Biochemist: The target is an ABM domain-containing protein from the Terrabacteria group: MKFIQVMEFKSTIEEAQKGLEEYIEVAGSKTTARVVTICVDRDDPETIIQIIEFDSYESAMQNNELDETQESSSEHEENVGSVTFRNLDVAGVYEL

The starting antibody Fv is: VH: QVQLVQSGAEVKKPGSSVKVSCKASGGTDALNAVSWVRQAPGQGLEWMGGINRQKVIKNYAQKFQGRVTITADESSAYMELSSLRSEDTAVYYCATPDPGLSYLVFAYWGQGTLVTVSS VL: DIQMTQSPSTLSASVGDRVTITCRASQNIKGRLAWYQQKPGKAPNLLIYKASTLQTGVPSRFSGSGSGTEFTLTISSLQPDDLATYYCQQYRRRATFGQGTKVEVK

The predicted pose of the binder on its target:
Amino acid sequence: MKFIQVMEFKSTIEEAQKGLEEYIEVAGSKTTARVVTICVDRDDPETIIQIIEFDSYESAMQNNELDETQESSSEHEENVGSVTFRNLDVAGVYEL
Amino acid sequence: QVQLVQSGAEVKKPGSSVKVSCKASGGTDALNAVSWVRQAPGQGLEWMGGINRQKVIKNYAQKFQGRVTITADESSAYMELSSLRSEDTAVYYCATPDPGLSYLVFAYWGQGTLVTVSS
Amino acid sequence: DIQMTQSPSTLSASVGDRVTITCRASQNIKGRLAWYQQKPGKAPNLLIYKASTLQTGVPSRFSGSGSGTEFTLTISSLQPDDLATYYCQQYRRRATFGQGTKVEVK
Repeated sequence: MKFIQVMEFKSTIEEAQKGLEEYIEVAGSKTTARVVTICVDRDDPETIIQIIEFDSYESAMQNNELDETQESSSEHEENVGSVTFRNLDVAGVYEL
Repeated sequence: QVQLVQSGAEVKKPGSSVKVSCKASGGTDALNAVSWVRQAPGQGLEWMGGINRQKVIKNYAQKFQGRVTITADESSAYMELSSLRSEDTAVYYCATPDPGLSYLVFAYWGQGTLVTVSS
Repeated sequence: DIQMTQSPSTLSASVGDRVTITCRASQNIKGRLAWYQQKPGKAPNLLIYKASTLQTGVPSRFSGSGSGTEFTLTISSLQPDDLATYYCQQYRRRATFGQGTKVEVK
């Protein structure tokens, strides 16, 4: 079952994109993340949402155990403070 | 205010396993992140591993990889160490961060659990 | 793993002295360093995180500094309550403690 991890935190989109791009560079082919969509809330420009897609919950756990992910996550939380996570099993995908 | 209460002291034989528990009071989210740190008599502190349930993180120190299992739910955390040796005699602590900090910054500590491994 | 080396291993000081403990990392840990105090028979207490940020409730005589690979914990005026063993700990990649520094009365 595909798995999605959603992150919500306060930042500027510029700083959030920089952090994500640095992680991608360092993690390279080691990451098990398939797609990362980074958004800014239209009504609250300091609210950033990152949507991370994985093939499974186990794939996400493997990614989150990587040294590169651990280092990035630790630095990110100390820079922005509170990060809210949602851990979602994908029940279906519908194309209209 | 988070308080962590651990299970009681244990005496174990070499080759067996031990499972130490850690219970939290003061909130439903107190054990979203927990680590286990041990201290052999007269020695320093040694991180064994940790879990963050919210972030879907579980990580172990290289030294303990394959022998340690850390699990947690909203009210309890557990550390199981297998294939015990006399060198595993130590006080075992559970520890948690303040909200918003890395799960590896240990703001709250249990009272410790002495595990003695002897023939 | 990232190695953490503290110096000195033991330090003798008088009440009122300025005490400095150093901690060196084997690789760059940026500011991802914490300091703990441990008294005999007790669990450790967090003093400092992010190299220089005091934990709530820690007396202002404690301060931390450094970045990269070199860090210090300073007690500006040693009090009897400060006689303990102090540990640094990196948290950039997993967690690794220094070997500890025991502070004793001269």

Where do they meet?

Structural biologist: Mainly along an acidic helical face running from target Asp67 to Glu78, and beside strand residues Gln5, Phe85 and Asn87. Binder residues carry HC or LC for heavy or light chain, each numbered sequentially; all others are the target's. Every structure and binding change here is computed, not measured.

Biochemist: LC Arg32 lies against Glu75 and forms a salt bridge with Glu78. Gain, loss or no change from LC Arg32Leu?

Structural biologist: A large predicted gain, making this the running best. Leucine rests against Ser74, Glu75 and Glu78, and LC Arg93 and LC Arg94 pick up Gln70. Covering the glutamates' nonpolar stems may be worth more here than an exposed salt bridge.

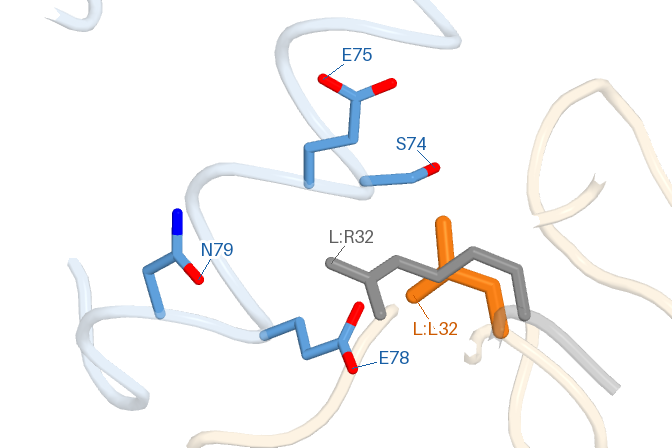
LC Arg32Leu near Ser74, Glu75 and Glu78, with the old side chain gray, the new one orange and target residues blue. Throughout, dashed lines are the polar contacts of just the one model drawn; the description keeps to bonds found in a majority of the models.

Biochemist: HC Lys55 pairs with Glu77, touches Phe85 and makes backbone hydrogen bonds with Gln5 and Asn64. Is HC Lys55Arg worth synthesizing for tighter binding?

Structural biologist: Probably not; predicted binding looks unchanged, so lysine stays. Arginine keeps those contacts and hydrogen-bonds to Ser73. Either long cation seems to serve.

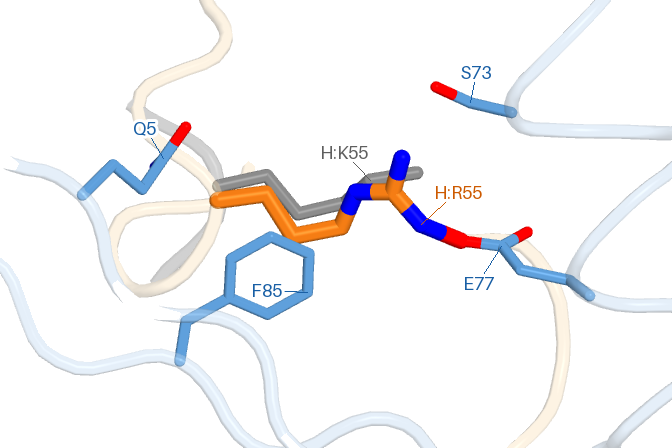
HC Lys55Arg with Gln5, Ser73, Glu77 and Phe85.

Biochemist: LC Arg93 lies along Asp67, Gln70 and Glu71, forming salt bridges with both acids. Predict the consequence of LC Arg93Ile for target engagement.

Structural biologist: Weaker engagement is expected, so we keep arginine. Isoleucine only grazes the acids, apparently lacking both the reach and the charge.

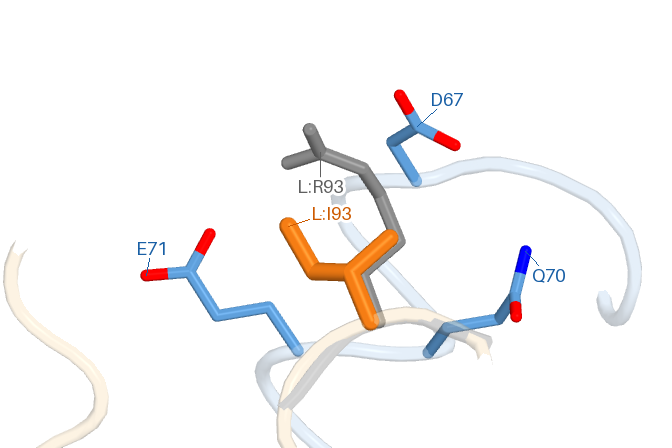
LC Arg93Ile with Asp67, Gln70 and Glu71.

Biochemist: LC Arg92 pairs with Glu71 and Glu75 and has a backbone hydrogen bond with Ser74. How does LC Arg92Tyr bind compared with the running best?

Structural biologist: More tightly, by prediction, and it carries forward. Tyrosine keeps the Ser74 bond, lies against both glutamates and hydrogen-bonds to Glu75. Its broad ring may outweigh the lost salt bridges, including the one from LC Lys30 to Glu75.

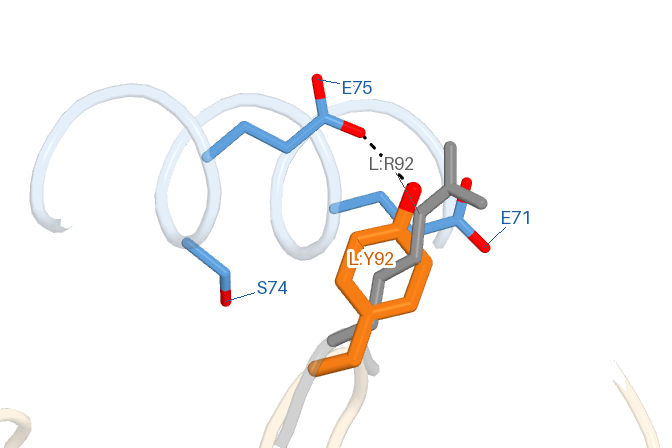
LC Arg92Tyr with Glu71, Ser74 and Glu75.

Biochemist: LC Tyr91 has a backbone hydrogen bond with Ser74, and LC Arg93 holds Asp67 and Glu71. Does LC Tyr91Arg with LC Arg93Thr impair binding?

Structural biologist: Yes, predicted binding is severely impaired, and neither is kept. The new arginine pairs with Glu77, but threonine hardly reaches Asp67, Gln70 or Glu71. Losing the salt bridges there probably contributes, though this trial cannot divide the blame.

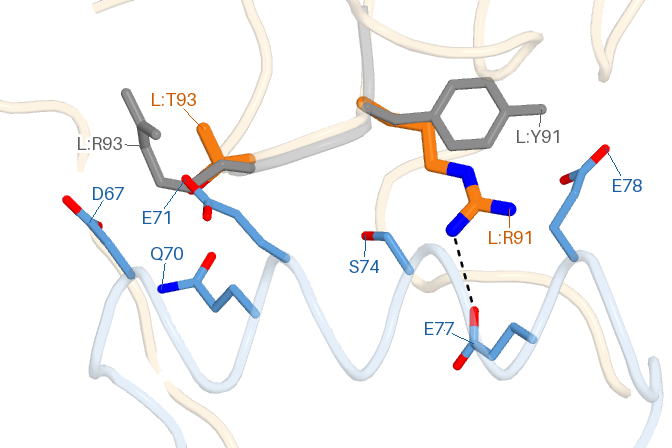
LC Tyr91Arg and LC Arg93Thr with Asp67, Glu71, Ser74 and Glu77.

Biochemist: HC Ile57 touches Asn64, and LC Gly31 just brushes Glu78. Does HC Ile57Leu with LC Gly31Leu bring about stronger binding?

Structural biologist: No; modelled binding about matches the running best, which stands. HC Leu57 adds Glu65 and LC Leu31 settles against Glu78, yet the extra contact brings no evident net benefit.

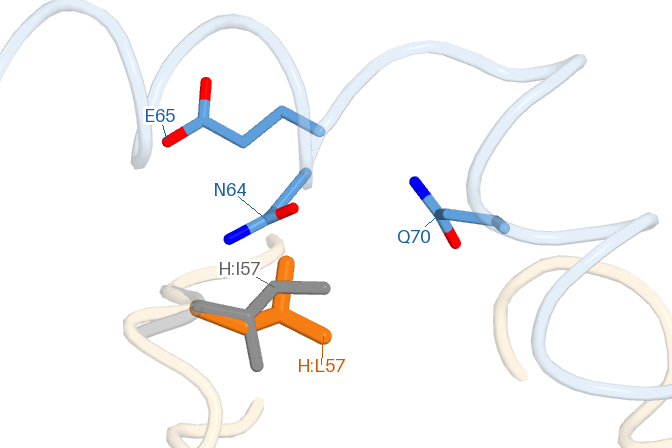
HC Ile57Leu with Asn64, Glu65 and Gln70.

Biochemist: HC Ser102 scarcely meets Glu77, and HC Ile57 still touches Asn64. Gain, loss or no change from HC Ile57Val with HC Ser102Tyr?

Structural biologist: A large computed gain, and both join the running best. Valine keeps Asn64, while tyrosine lies against Ser74 and Glu77. HC Lys55 also closes on Glu77, although LC Tyr92 lets go of Glu75. The ring plausibly fills space that serine left empty, but the substitutions come together, so neither gets sole credit.

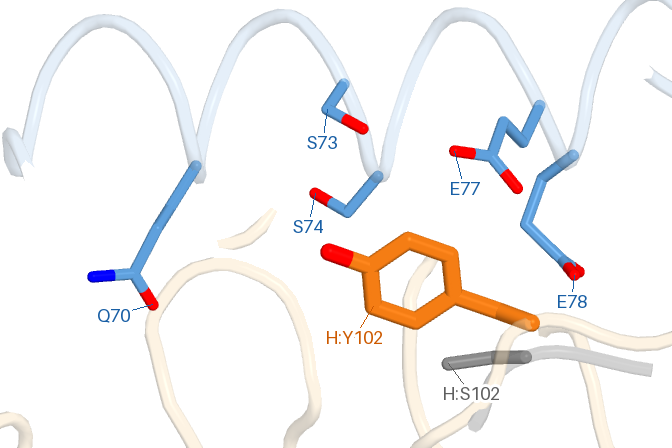
HC Ser102Tyr with Ser73, Ser74, Glu77 and Glu78.

Biochemist: LC Tyr91 now rests against Glu78 and hydrogen-bonds to it. Is LC Tyr91Arg alone worth synthesizing?

Structural biologist: No, it is predicted to bind worse, so tyrosine stays. Arginine forms a salt bridge with Glu78 and bonds to the Ser74 backbone, while LC Lys50 loses its bond to the Glu78 backbone. Charge pairing seems a poor replacement for the ring's fit.

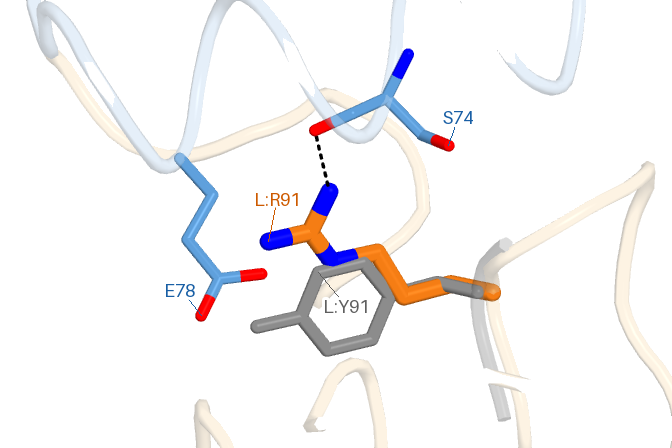
LC Tyr91Arg with Ser74 and Glu78.

Biochemist: HC Gln54 touches Phe85 and has a backbone hydrogen bond with Asn87; HC Tyr102 covers Ser74 and Glu77. What do you predict for HC Gln54His with HC Tyr102Asn?

Structural biologist: The predicted engagement is weaker, and both are dropped. Histidine keeps the Asn87 bond but loses Phe85, and asparagine offers only a hydrogen bond to Glu77. Either loss of close packing could be responsible.

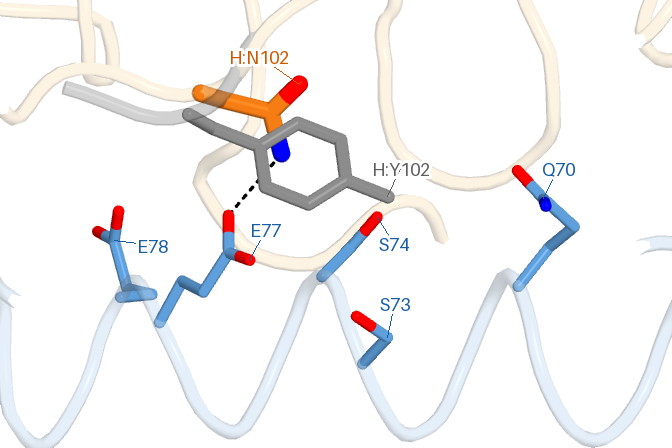
HC Tyr102Asn with Ser73, Ser74, Glu77 and Glu78.

Biochemist: LC Tyr92 contacts Glu71 and Ser74, next to the LC Arg93 salt bridges. Describe how LC Tyr92Lys with LC Arg93Thr binds against the running best.

Structural biologist: Far more weakly in the prediction, so neither is kept. Lysine retains the Glu71 and Ser74 contacts; threonine touches Asp67 and hydrogen-bonds to Glu71. Neither makes a salt bridge, so moving the charge one position along apparently fails to replace arginine. Losing the ring may also hurt.

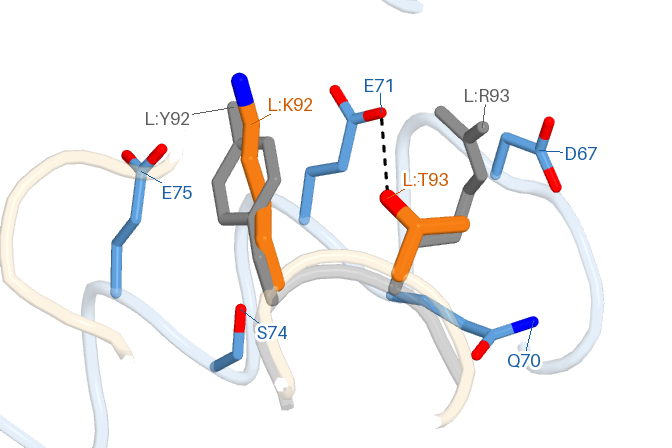
LC Tyr92Lys and LC Arg93Thr with Asp67, Glu71 and Ser74.

Biochemist: LC Lys50 leans on Glu78 and hydrogen-bonds to its backbone. Does LC Lys50Arg impair binding?

Structural biologist: No; predicted binding is left intact but no better, so lysine remains. Arginine trades the backbone bond for a salt bridge with the same glutamate, seemingly an even exchange.

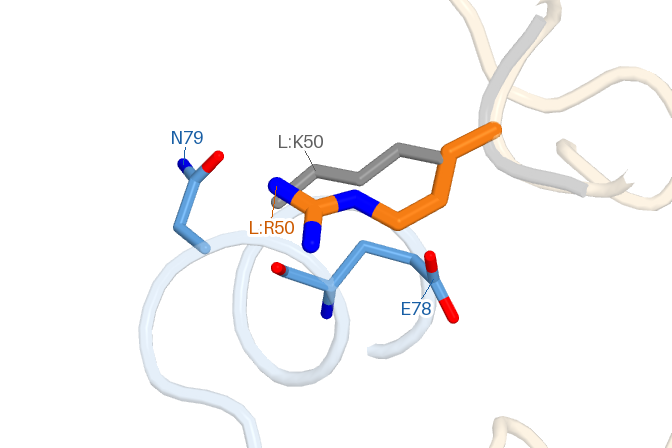
LC Lys50Arg with Glu78 and Asn79.

Biochemist: HC Tyr102 sits against Ser74 and Glu77. Does HC Tyr102Trp bring about stronger binding?

Structural biologist: No, modelled binding weakens, and tyrosine stays. Tryptophan reaches Ser73 as well, but HC Lys55 loses its hydrogen bond to that serine and HC Gln54 loses Phe85. The larger ring may crowd the neighbouring loop.

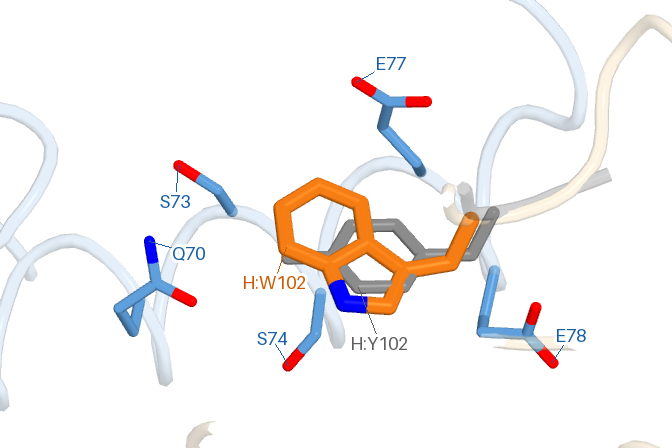
HC Tyr102Trp with Ser73, Ser74 and Glu77.

Biochemist: HC Gly100 is at the very edge of contact with Gly81, and LC Arg93 spans Asp67, Gln70 and Glu71. Gain, loss or no change from HC Gly100Asp with LC Arg93Met?

Structural biologist: A predicted loss, so both are discarded. Aspartate still only skims Gly81. Methionine reaches both acids but cannot form salt bridges, and LC Arg94 loses its backbone bond with Gln70. The missing positive charge is a likely cause, though adding an acid near an acidic surface could contribute.

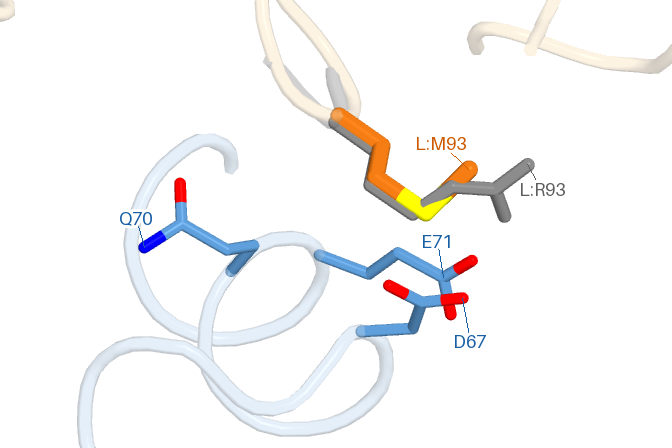
LC Arg93Met with Asp67, Gln70 and Glu71.

Biochemist: Would LC Arg93Gln be worth synthesizing, putting an amide where arginine pairs with Asp67 and Glu71?

Structural biologist: No, its predicted binding is weaker, and arginine stays. Glutamine touches Asp67 and hydrogen-bonds to Glu71, while LC Lys50 and LC Tyr91 lose their bonds to Glu78. Every variant with a neutral residue here falls behind, which suggests that the charge itself matters.

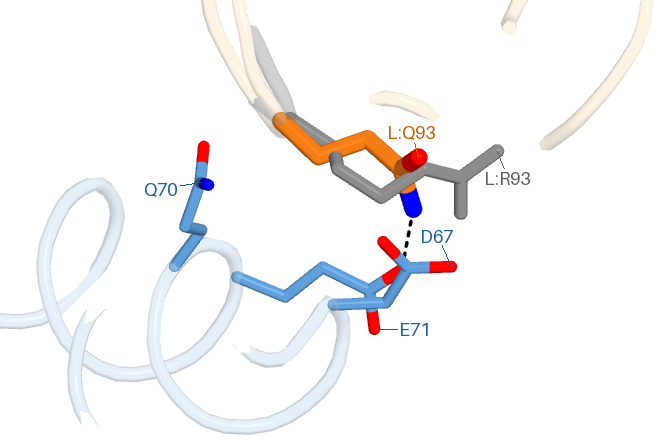
LC Arg93Gln with Asp67, Gln70 and Glu71.

Biochemist: HC Lys58 makes only glancing contact with Glu65. Predict the consequence of HC Lys58Tyr.

Structural biologist: No real change in engagement is expected, so the running best stands. Tyrosine hydrogen-bonds to target Tyr57 and meets Met61, but HC Lys55 loosens from Ser73 and Glu77, and HC Val57 leaves Asn64. These changes may cancel.

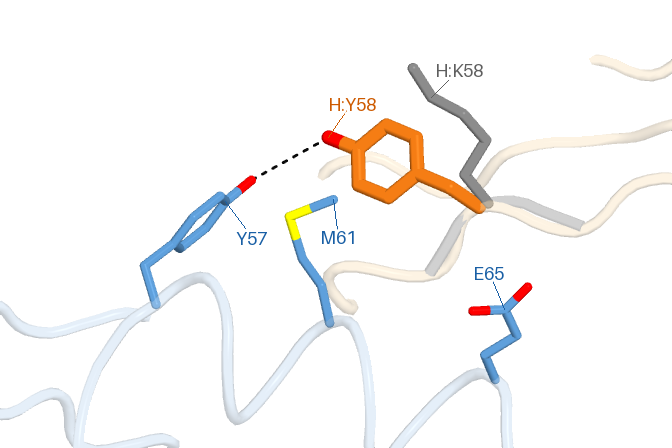
HC Lys58Tyr with target Tyr57, Met61 and Glu65.

Biochemist: How does HC Tyr102Asn alone bind, replacing the ring against Ser74 and Glu77?

Structural biologist: More weakly than the running best, by prediction, so it is dropped. Asparagine again just hydrogen-bonds to Glu77, and HC Lys55 sits less closely against that glutamate. This substitution could therefore account for the earlier loss alongside HC Gln54His. Tyrosine seems the better size, with asparagine too small and tryptophan too bulky.

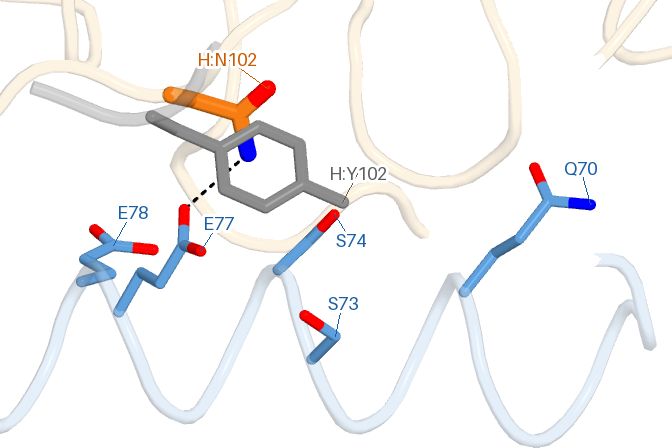
HC Tyr102Asn with Ser73, Ser74 and Glu77.

Biochemist: Which design is best overall?

Structural biologist: The one carrying LC Arg32Leu, LC Arg92Tyr, HC Ile57Val and HC Ser102Tyr. It has a confidently modelled interface and is predicted to bind far better than the start: VH: QVQLVQSGAEVKKPGSSVKVSCKASGGTDALNAVSWVRQAPGQGLEWMGGINRQKVVKNYAQKFQGRVTITADESSAYMELSSLRSEDTAVYYCATPDPGLYYLVFAYWGQGTLVTVSS VL: DIQMTQSPSTLSASVGDRVTITCRASQNIKGLLAWYQQKPGKAPNLLIYKASTLQTGVPSRFSGSGSGTEFTLTISSLQPDDLATYYCQQYYRRATFGQGTKVEVK

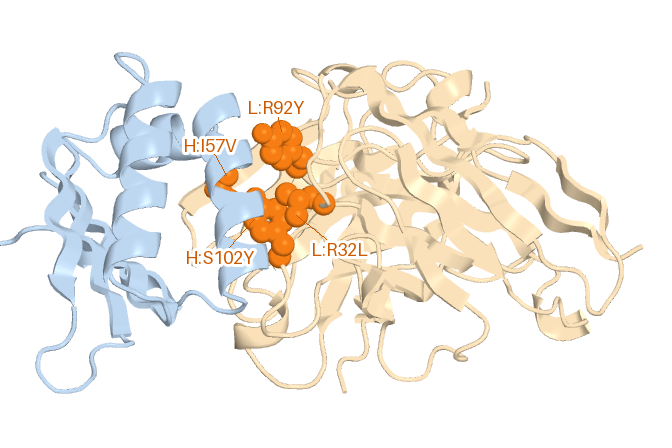
The whole final complex, with the target pale blue, the binder pale orange and side chains that differ from the start as orange spheres.

Biochemist: So what does this target want from a binder?

Structural biologist: The predictions favor positive charge in particular places: arginine at LC 93 for Asp67 and Glu71, and lysine or arginine at HC 55 for Glu77 and LC 50 for Glu78. Elsewhere along the helix they favor neutral side chains that fit closely: leucine at LC 32 and tyrosine at LC 91, LC 92 and HC 102.

HC Gln54, HC Lys55 and HC Val56 hold the region around Asn64, Phe85 and Asn87, and LC Arg94 pairs with Asp67, though HC 56 and LC 94 go untested. Avoid neutralizing LC 93, shrinking or enlarging HC Tyr102, or assuming that an acidic surface rewards arginine everywhere.